# Substitutions at a nanobody's interface with MutT

The target was the DNA mismatch repair protein MutT from Bacillota: MIINNKFIVNVEAAIYHKDKWLIIKRSELEEHAPGTYSLIGGKVEVIDKYENILEENLKREILEEVGIEVYNDIKYVQSRYFKIKDGTQVIDVIFLCKYKKGEPQPIDKGEVSSVHWMKLCDILENNKSPFYLKESLIEANKVKEGLRT

The starting binder was a nanobody (VHH): QVQLQESGGGLVQAGGSLRLSCAASGRTISDYHMGWFRQAPGKEREFVAAIGSSGSSTKYVDSVKGRFTISRDNSKNTVYLEMNSLKPEDTAVYYCGALDKFFKFRVRREAYGYWGQGTQVTVSS

The two are predicted to dock like this:
């Protein structure tokens, strides 16, 4: 058996403003996880830089999806491994981001149907929140509160 | 992995029409967002048109809106670009690209992971 060590990298942003987290609702037109709550994120793409490429890709995704900026102090929360249907291996990296400015809104309604600032407790109680979203925000909140590095 | 082959390019007079085809093999196109891009000499490959994996969403660069139509036929595992009212500025090598539907539907060339070899379109004045 040939071992495939190639990975696609995906990045996601747990964006906070005070005690609330920015949550998108995926469009019903999306093939993957339609109509569920999600973090902002996307696939890492080649860029003309060699430093901080995950954070740079993440800032691009944030601007493109909801039209806002975050502070540059972007902190690692966790990573996950999974395979998609065709066997492609994915490393998904979640970052903590602090809201800086802009009015969050869906830029492409074919991807994102709505954008919400939600308290953690409301996200955790909502049936539109997949298990992995709840786990990521619990961990992101620990990093925000200084309970882990 | 998916392999892509473009066809249907050629030489055409301004105002004319062409239909490009992108035949896929190895995987079904139902698993991919599909796009057409073009590259003129000395320029970067630029977005032309894209269609979501379900076929319900299409996007076009402003300069081709109303003239070009992207479509997909999953039964033939093929994506098309109908090009009407062609102009000399449409002259370029046209490439078909595929992006796994797991990822968000994007129009940037950097998001697409699989490419064909390209087909030349030349529009004479």
């Amino acid at each position: 058996m040939i071992i495939n060590n190639k990975f696609i990298v995906n990045v996601e942003a747990a964006i906070y403003h005070k005690d609330k987290w920015l949550i998108i609702k995926r469009s019903e037109l999306e093939e993957h996880a339609p109509g569920t709550y999600s973090l902002i994120g996307g696939k890492v793409e080649v860029i003309d830089k060699y430093e901080n490429i995950l954070e740079e890709n993440l800032k691009r995704e944030i601007l493109e999806e909801v039209g806002i900026e975050v502070y540059n102090d972007i902190k690692y929360v966790q990573s996950r491994y999974f395979k998609i249907k065709d066997g492609t291996q994915v490393i998904d990296v979640i970052f903590l981001c602090k809201y800086k400015k802009g009015e969050p809104q869906p830029i492409d309604k074919g991807e994102v149907s709505s954008v919400h600032w939600m308290k953690l407790c409301d996200i955790l109680e909502n049936n539109k929140s997949p298990f992995y979203l709840k786990e990521s925000l619990i961990e992101a909140n620990k990093v925000k509160e200084g309970l882990r590095t | 992995q998916v392999q892509l082959q473009e066809s249907g390019g050629g030489l055409v007079q301004a105002g004319g029409s062409l239909r490009l085809s992108c035949a896929a093999s190895g995987r079904t196109i139902s698993d991919y967002h599909m796009g057409w891009f073009r590259q003129a000499p000395g320029k970067e490959r630029e977005f032309v048109a894209a269609i979501g994996s379900s076929g319900s969403s299409t996007k076009y660069v402003d300069s081709v809106k109303g003239r070009f139509t992207i479509s997909r036929d999953n039964s033939k595992n093929t994506v098309y670009l109908e090009m009407n009212s062609l102009k000399p500025e449409d002259t370029a090598v046209y490439y078909c690209g595929a992006l796994d539907k797991f990822f968000k539907f994007r129009v940037r060339r950097e998001a697409y992971g699989y490419w064909g070899q390209g087909t030349q379109v030349t529009v004479s004045s």

The site was largely acidic. The binder's CDR3 loop faced target E45, E61, E64 and E65, and laid F102 and F103 against a patch that included target I8, F82 and I84. CDR1 met target K85 and D86, while CDR2 reached target D108. Residues are numbered sequentially along each chain, not by an antibody scheme.

All structures and binding effects here were computed, not measured. Each variant was built on, and compared with, the best design so far, called the template.

## CDR2 and the end of CDR3

Checked in silico, S57→R looked like an upgrade. The serine had made no steady contact, whereas arginine formed salt bridges with target E30 and D108 and lay against target G110, hydrogen-bonding to its backbone. A long cation probably suited these acidic loops. Binder Y32 also gained a hydrogen bond to target D86, as did binder S53 and S54 to target E31. R57 entered the template.

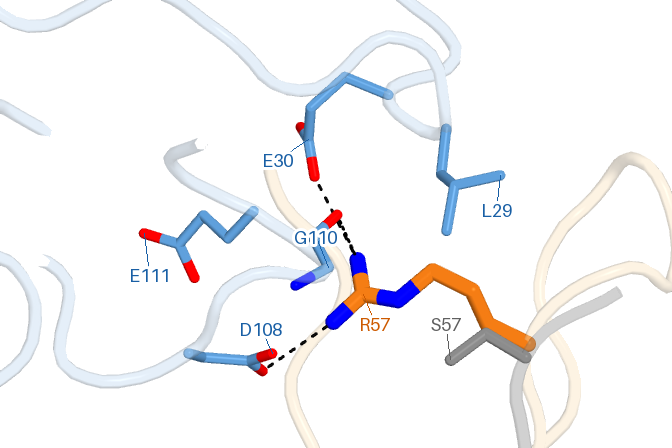
S57→R beside target E30, D108 and G110, with the old side chain gray, the new one orange and target residues blue. These views use one predicted model apiece and draw its polar contacts as dashes; a bond that most other predictions lack is treated as absent in the text.

For G113→D, the predicted effect on binding was favorable. Glycine had offered no lasting contact; aspartate paired with target K43, a positive charge within the acidic site. Binder K101 also regained its starting salt bridge to target E31. Local charge matching likely explained the gain, and D113 was kept.

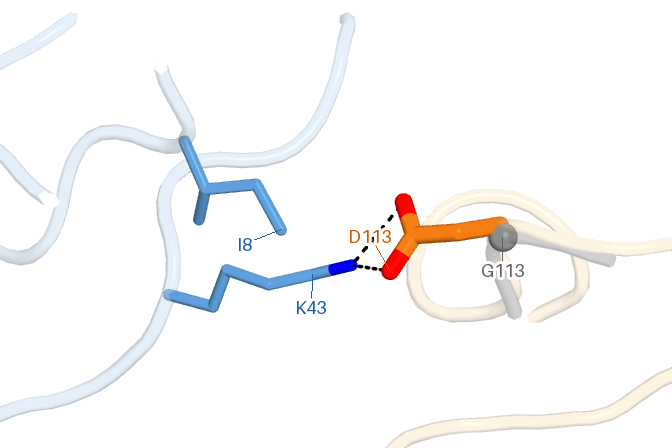
G113→D with target I8 and K43.

## CDR1 and the basic residues of CDR3

R27→K + R108→N was expected to weaken the complex. Binder R108 had formed salt bridges with target E45, E61 and E64, but asparagine only grazed E45. Binder K27 kept little of the arginine's packing against target D86. The lost charge pairs seemed the likelier cause, though neither substitution was tested alone. The template stood.

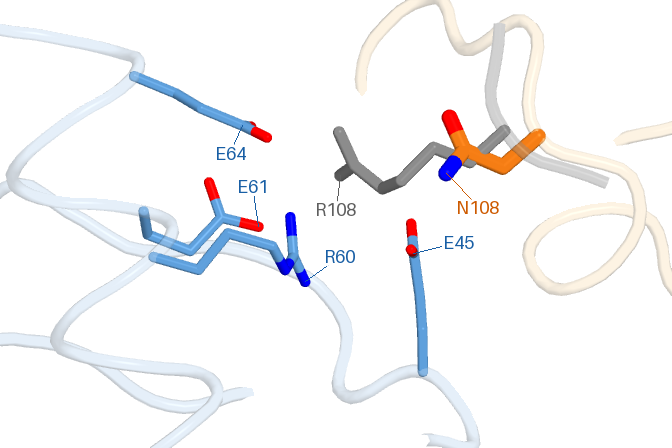
R108→N among target E45, R60, E61 and E64.

Carrying K104→N, the binder was predicted to bind about as well as the template. Asparagine preserved the hydrogen bond to the backbone of target G41 and replaced the salt bridge to target E65 with hydrogen bonds to target E65 and E111. A neutral donor apparently sufficed, but without a gain K104 stayed.

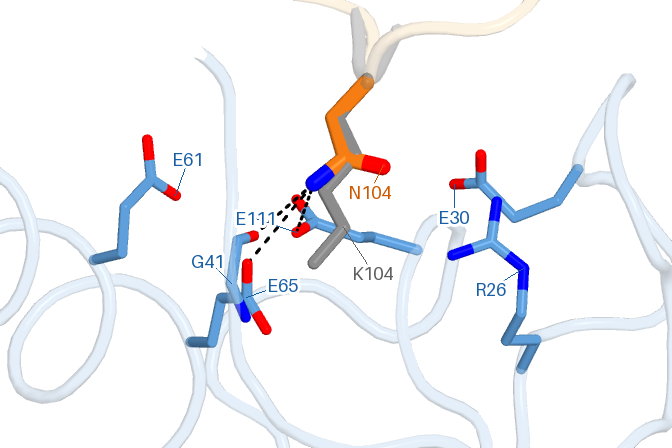
K104→N with target G41, E65 and E111.

In silico, R27→L + D31→P looked like a downgrade. Binder R27 had rested on target D86, and binder D31 had formed a salt bridge with target K85. Neither replacement held a steady contact, suggesting that CDR1 had lost part of its grip on this charged loop. The pair was discarded.

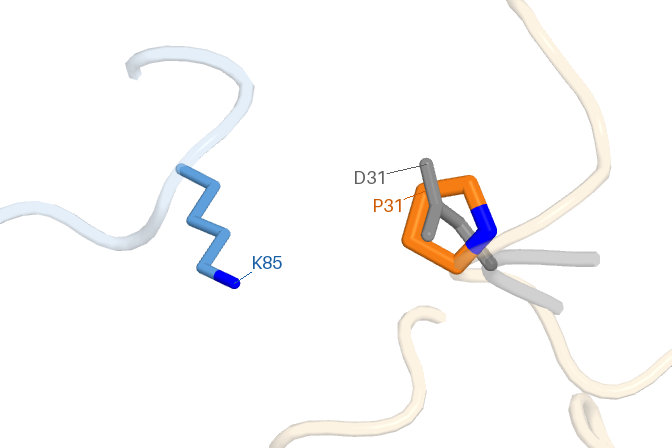
D31→P beside target K85.

## The acidic surfaces around target E31 and E45

The computed effect of S53→K was unfavorable. Lysine traded the serine's hydrogen bond to target E31 for a salt bridge to target E30. Meanwhile, binder R57 lost its own bridge to E30 and its hydrogen bond to target G110, though it gained a bridge to target E111. The cations may have competed for one partner, and S53 remained.

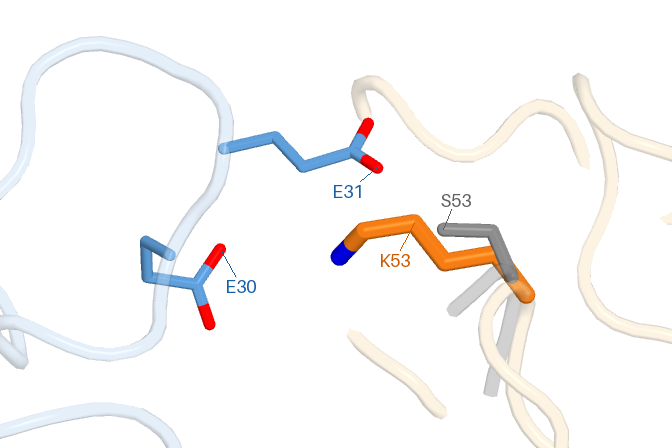
S53→K with target E30 and E31.

A111→E was expected to loosen the complex. The backbone hydrogen bond to target K43 survived, but the new carboxylate sat near target E45 and E61, where repulsion was likely. Binder R57 and K101 also lost salt bridges. Alanine was retained.

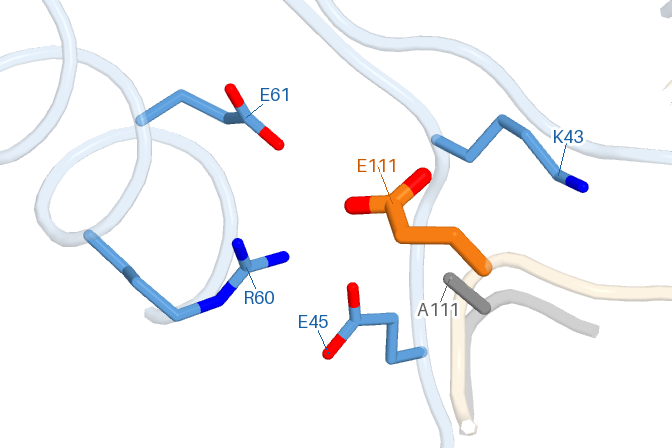
A111→E near target K43, E45 and E61.

## The hydrophobic patch and its edge

With F102→M, the binder was modelled as binding less well than the template. Phenylalanine had nestled against target H32, F82 and I84; methionine no longer engaged F82, and neighbouring binder F103 lost contact with target I84. The flat ring probably fitted this patch better than a flexible chain, and F102 stayed.

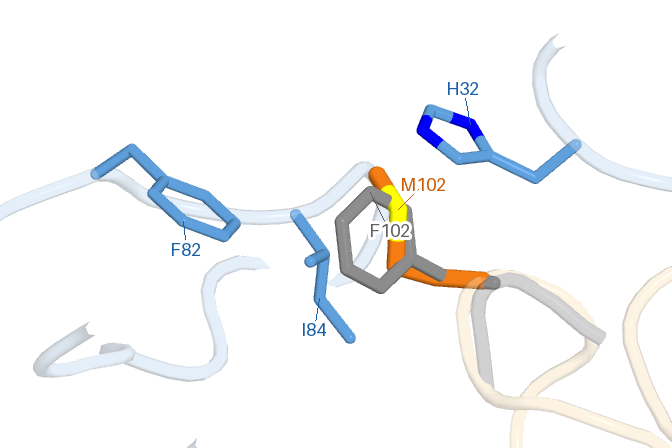
F102→M against target H32, F82 and I84.

Checked computationally, K101→N made little difference. Asparagine still lay against target E31, giving up the salt bridge there while hydrogen-bonding to target K85. The exchange appeared roughly even, and the template kept K101.

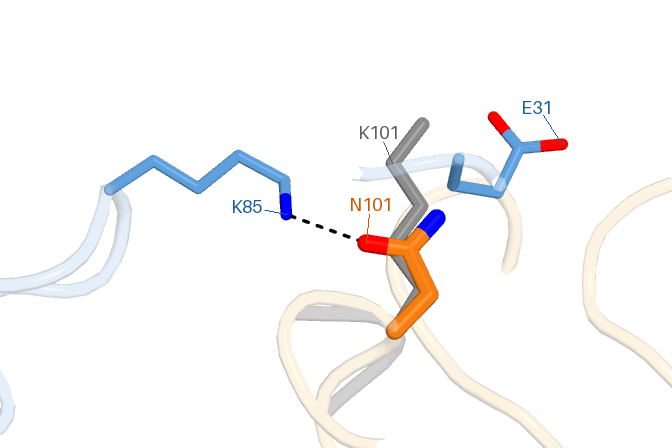
K101→N with target E31 and K85.

## Contacts with target E31 and E45

For S53→G + E110→G, the prediction was favorable. Binder E110 had pressed against the like-charged target E45, and binder S53 had hydrogen-bonded to target E31. Each glycine only brushed its former partner, while the backbone of binder S54 gained a hydrogen bond to E31. Relief of repulsion was plausible, but the contributions could not be separated. Both glycines entered the template.

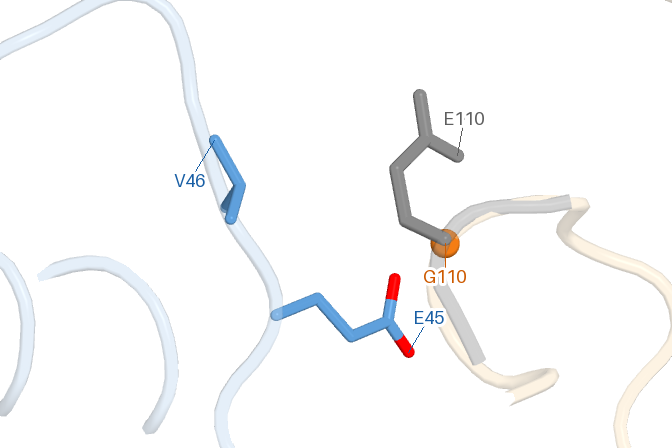
E110→G beside target E45 and V46.

R108→Q + G110→I was expected to weaken the complex greatly. Glutamine held no steady contact, forfeiting the arginine's bridges to target E45, E61 and E64. Isoleucine settled against E45, and binder K104 and R106 rearranged their salt bridges, evidently without compensating. Removing R108 again accompanied a loss, although again alongside another substitution. Neither change was kept.

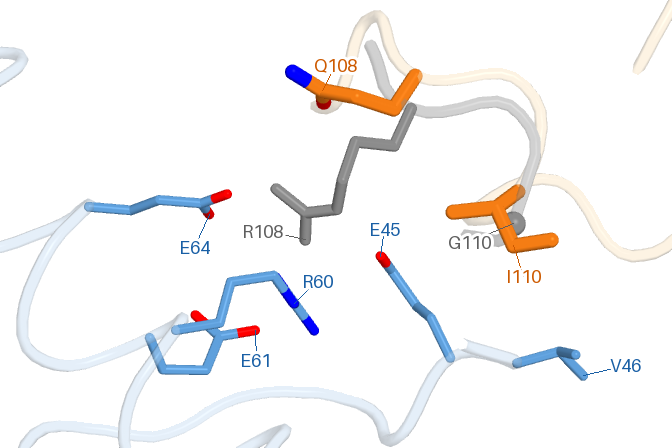
R108→Q + G110→I with target E45, R60, E61 and E64.

## CDR2 and the middle of CDR3

Carrying R57→T + F102→G, the binder was predicted to bind far worse than the template. Threonine lost the arginine's contacts with target E30, D108 and G110. Glycine left target F82 and I84 and scarcely reached target H32. The result agreed with the earlier single substitutions at both positions, and the template was unchanged.

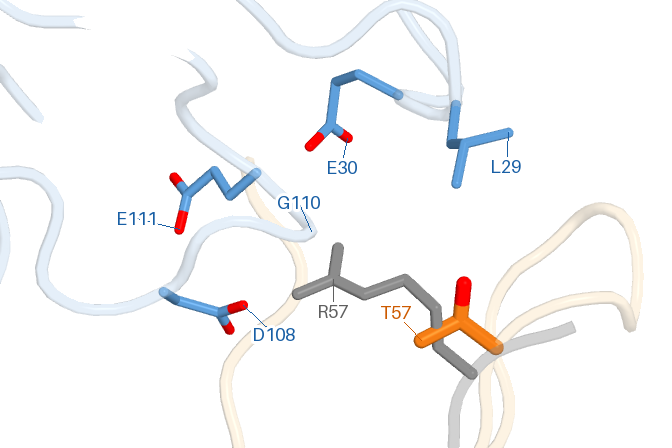
R57→T near target E30, D108 and G110.

In silico, K101→N + R106→H looked like a large downgrade. Binder R106 had bridged to target E61, E65 and E111; the shorter, mostly neutral histidine only skimmed target E61 and E64. Asparagine again lost the bridge to target E31. Because K101→N alone had been neutral on an earlier template, R106→H was probably the main cause. The variant was set aside.

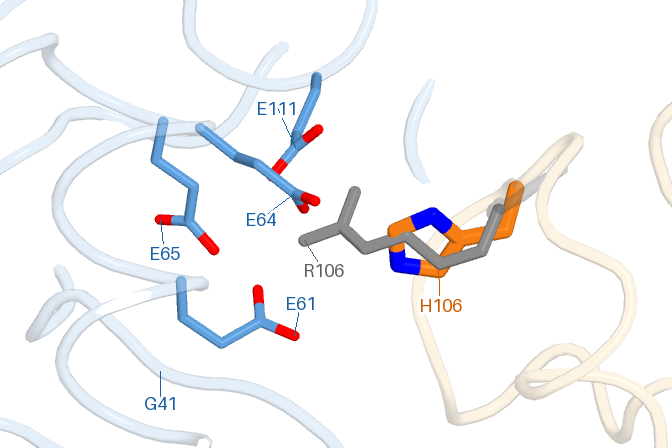
R106→H among target E61, E64, E65 and E111.

The modelled effect of K104→F was unfavorable. The ring packed among target R26, E30, E65 and E111 but sacrificed the hydrogen bond to target G41 and the salt bridge to E65. Since asparagine had been tolerated, this pocket seemed to need hydrogen bonding more than charge. K104 was retained.

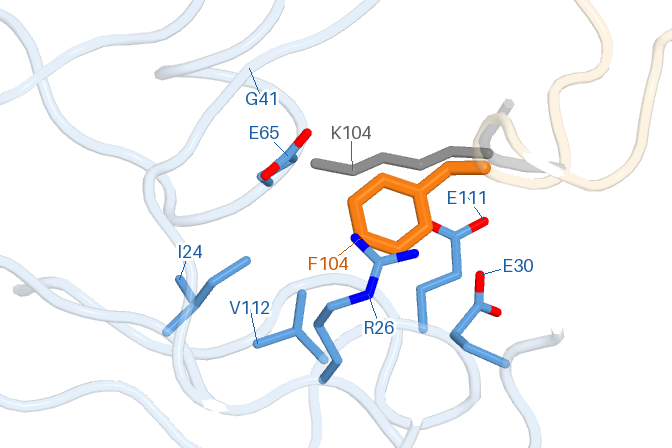
K104→F with target R26, E30, G41, E65 and E111.

## CDR1 and the start of CDR2

Y32→I + G52→H was expected to weaken the complex. Isoleucine could not supply the tyrosine's hydrogen bond to target D86. Histidine made only glancing contact with target L29, much as glycine had with target E31, and binder S54 lost its hydrogen bonds to E31. Either substitution could have been responsible, and neither was adopted.

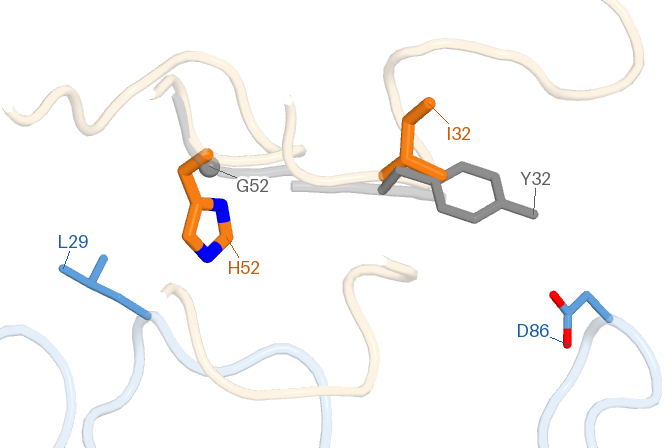
Y32→I + G52→H with target L29 and D86.

## The whole interface

The best design carried S53→G + S57→R + E110→G + G113→D. It was predicted to bind far better than the starting nanobody, with a confidently modelled interface.

Its sequence was: QVQLQESGGGLVQAGGSLRLSCAASGRTISDYHMGWFRQAPGKEREFVAAIGGSGSRTKYVDSVKGRFTISRDNSKNTVYLEMNSLKPEDTAVYYCGALDKFFKFRVRRGAYDYWGQGTQVTVSS

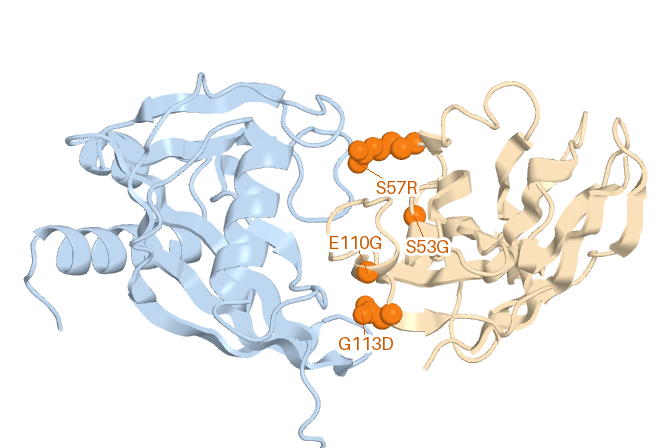
The final complex, with the target pale blue, the binder pale orange and side chains that differ from the start as orange spheres.

The predictions favored long cations at binder positions 57, 106 and 108, facing the target's acidic loops and helix, although the evidence for 106 and 108 came from paired substitutions. They also favored an aromatic ring at binder 102, a hydrogen-bond donor at 104 and an acid at 113 opposite target K43. Binder 101 accepted lysine or asparagine, glycines at 53 and 110 helped as a pair, and the polar CDR1 contacts were best preserved.

The changes to avoid were an acid at binder 111, a nonpolar ring at 104 and loss of the anchoring arginines. Extra positive charge was not enough in itself: lysine at binder 53, which took a partner already used by R57, was predicted to weaken binding.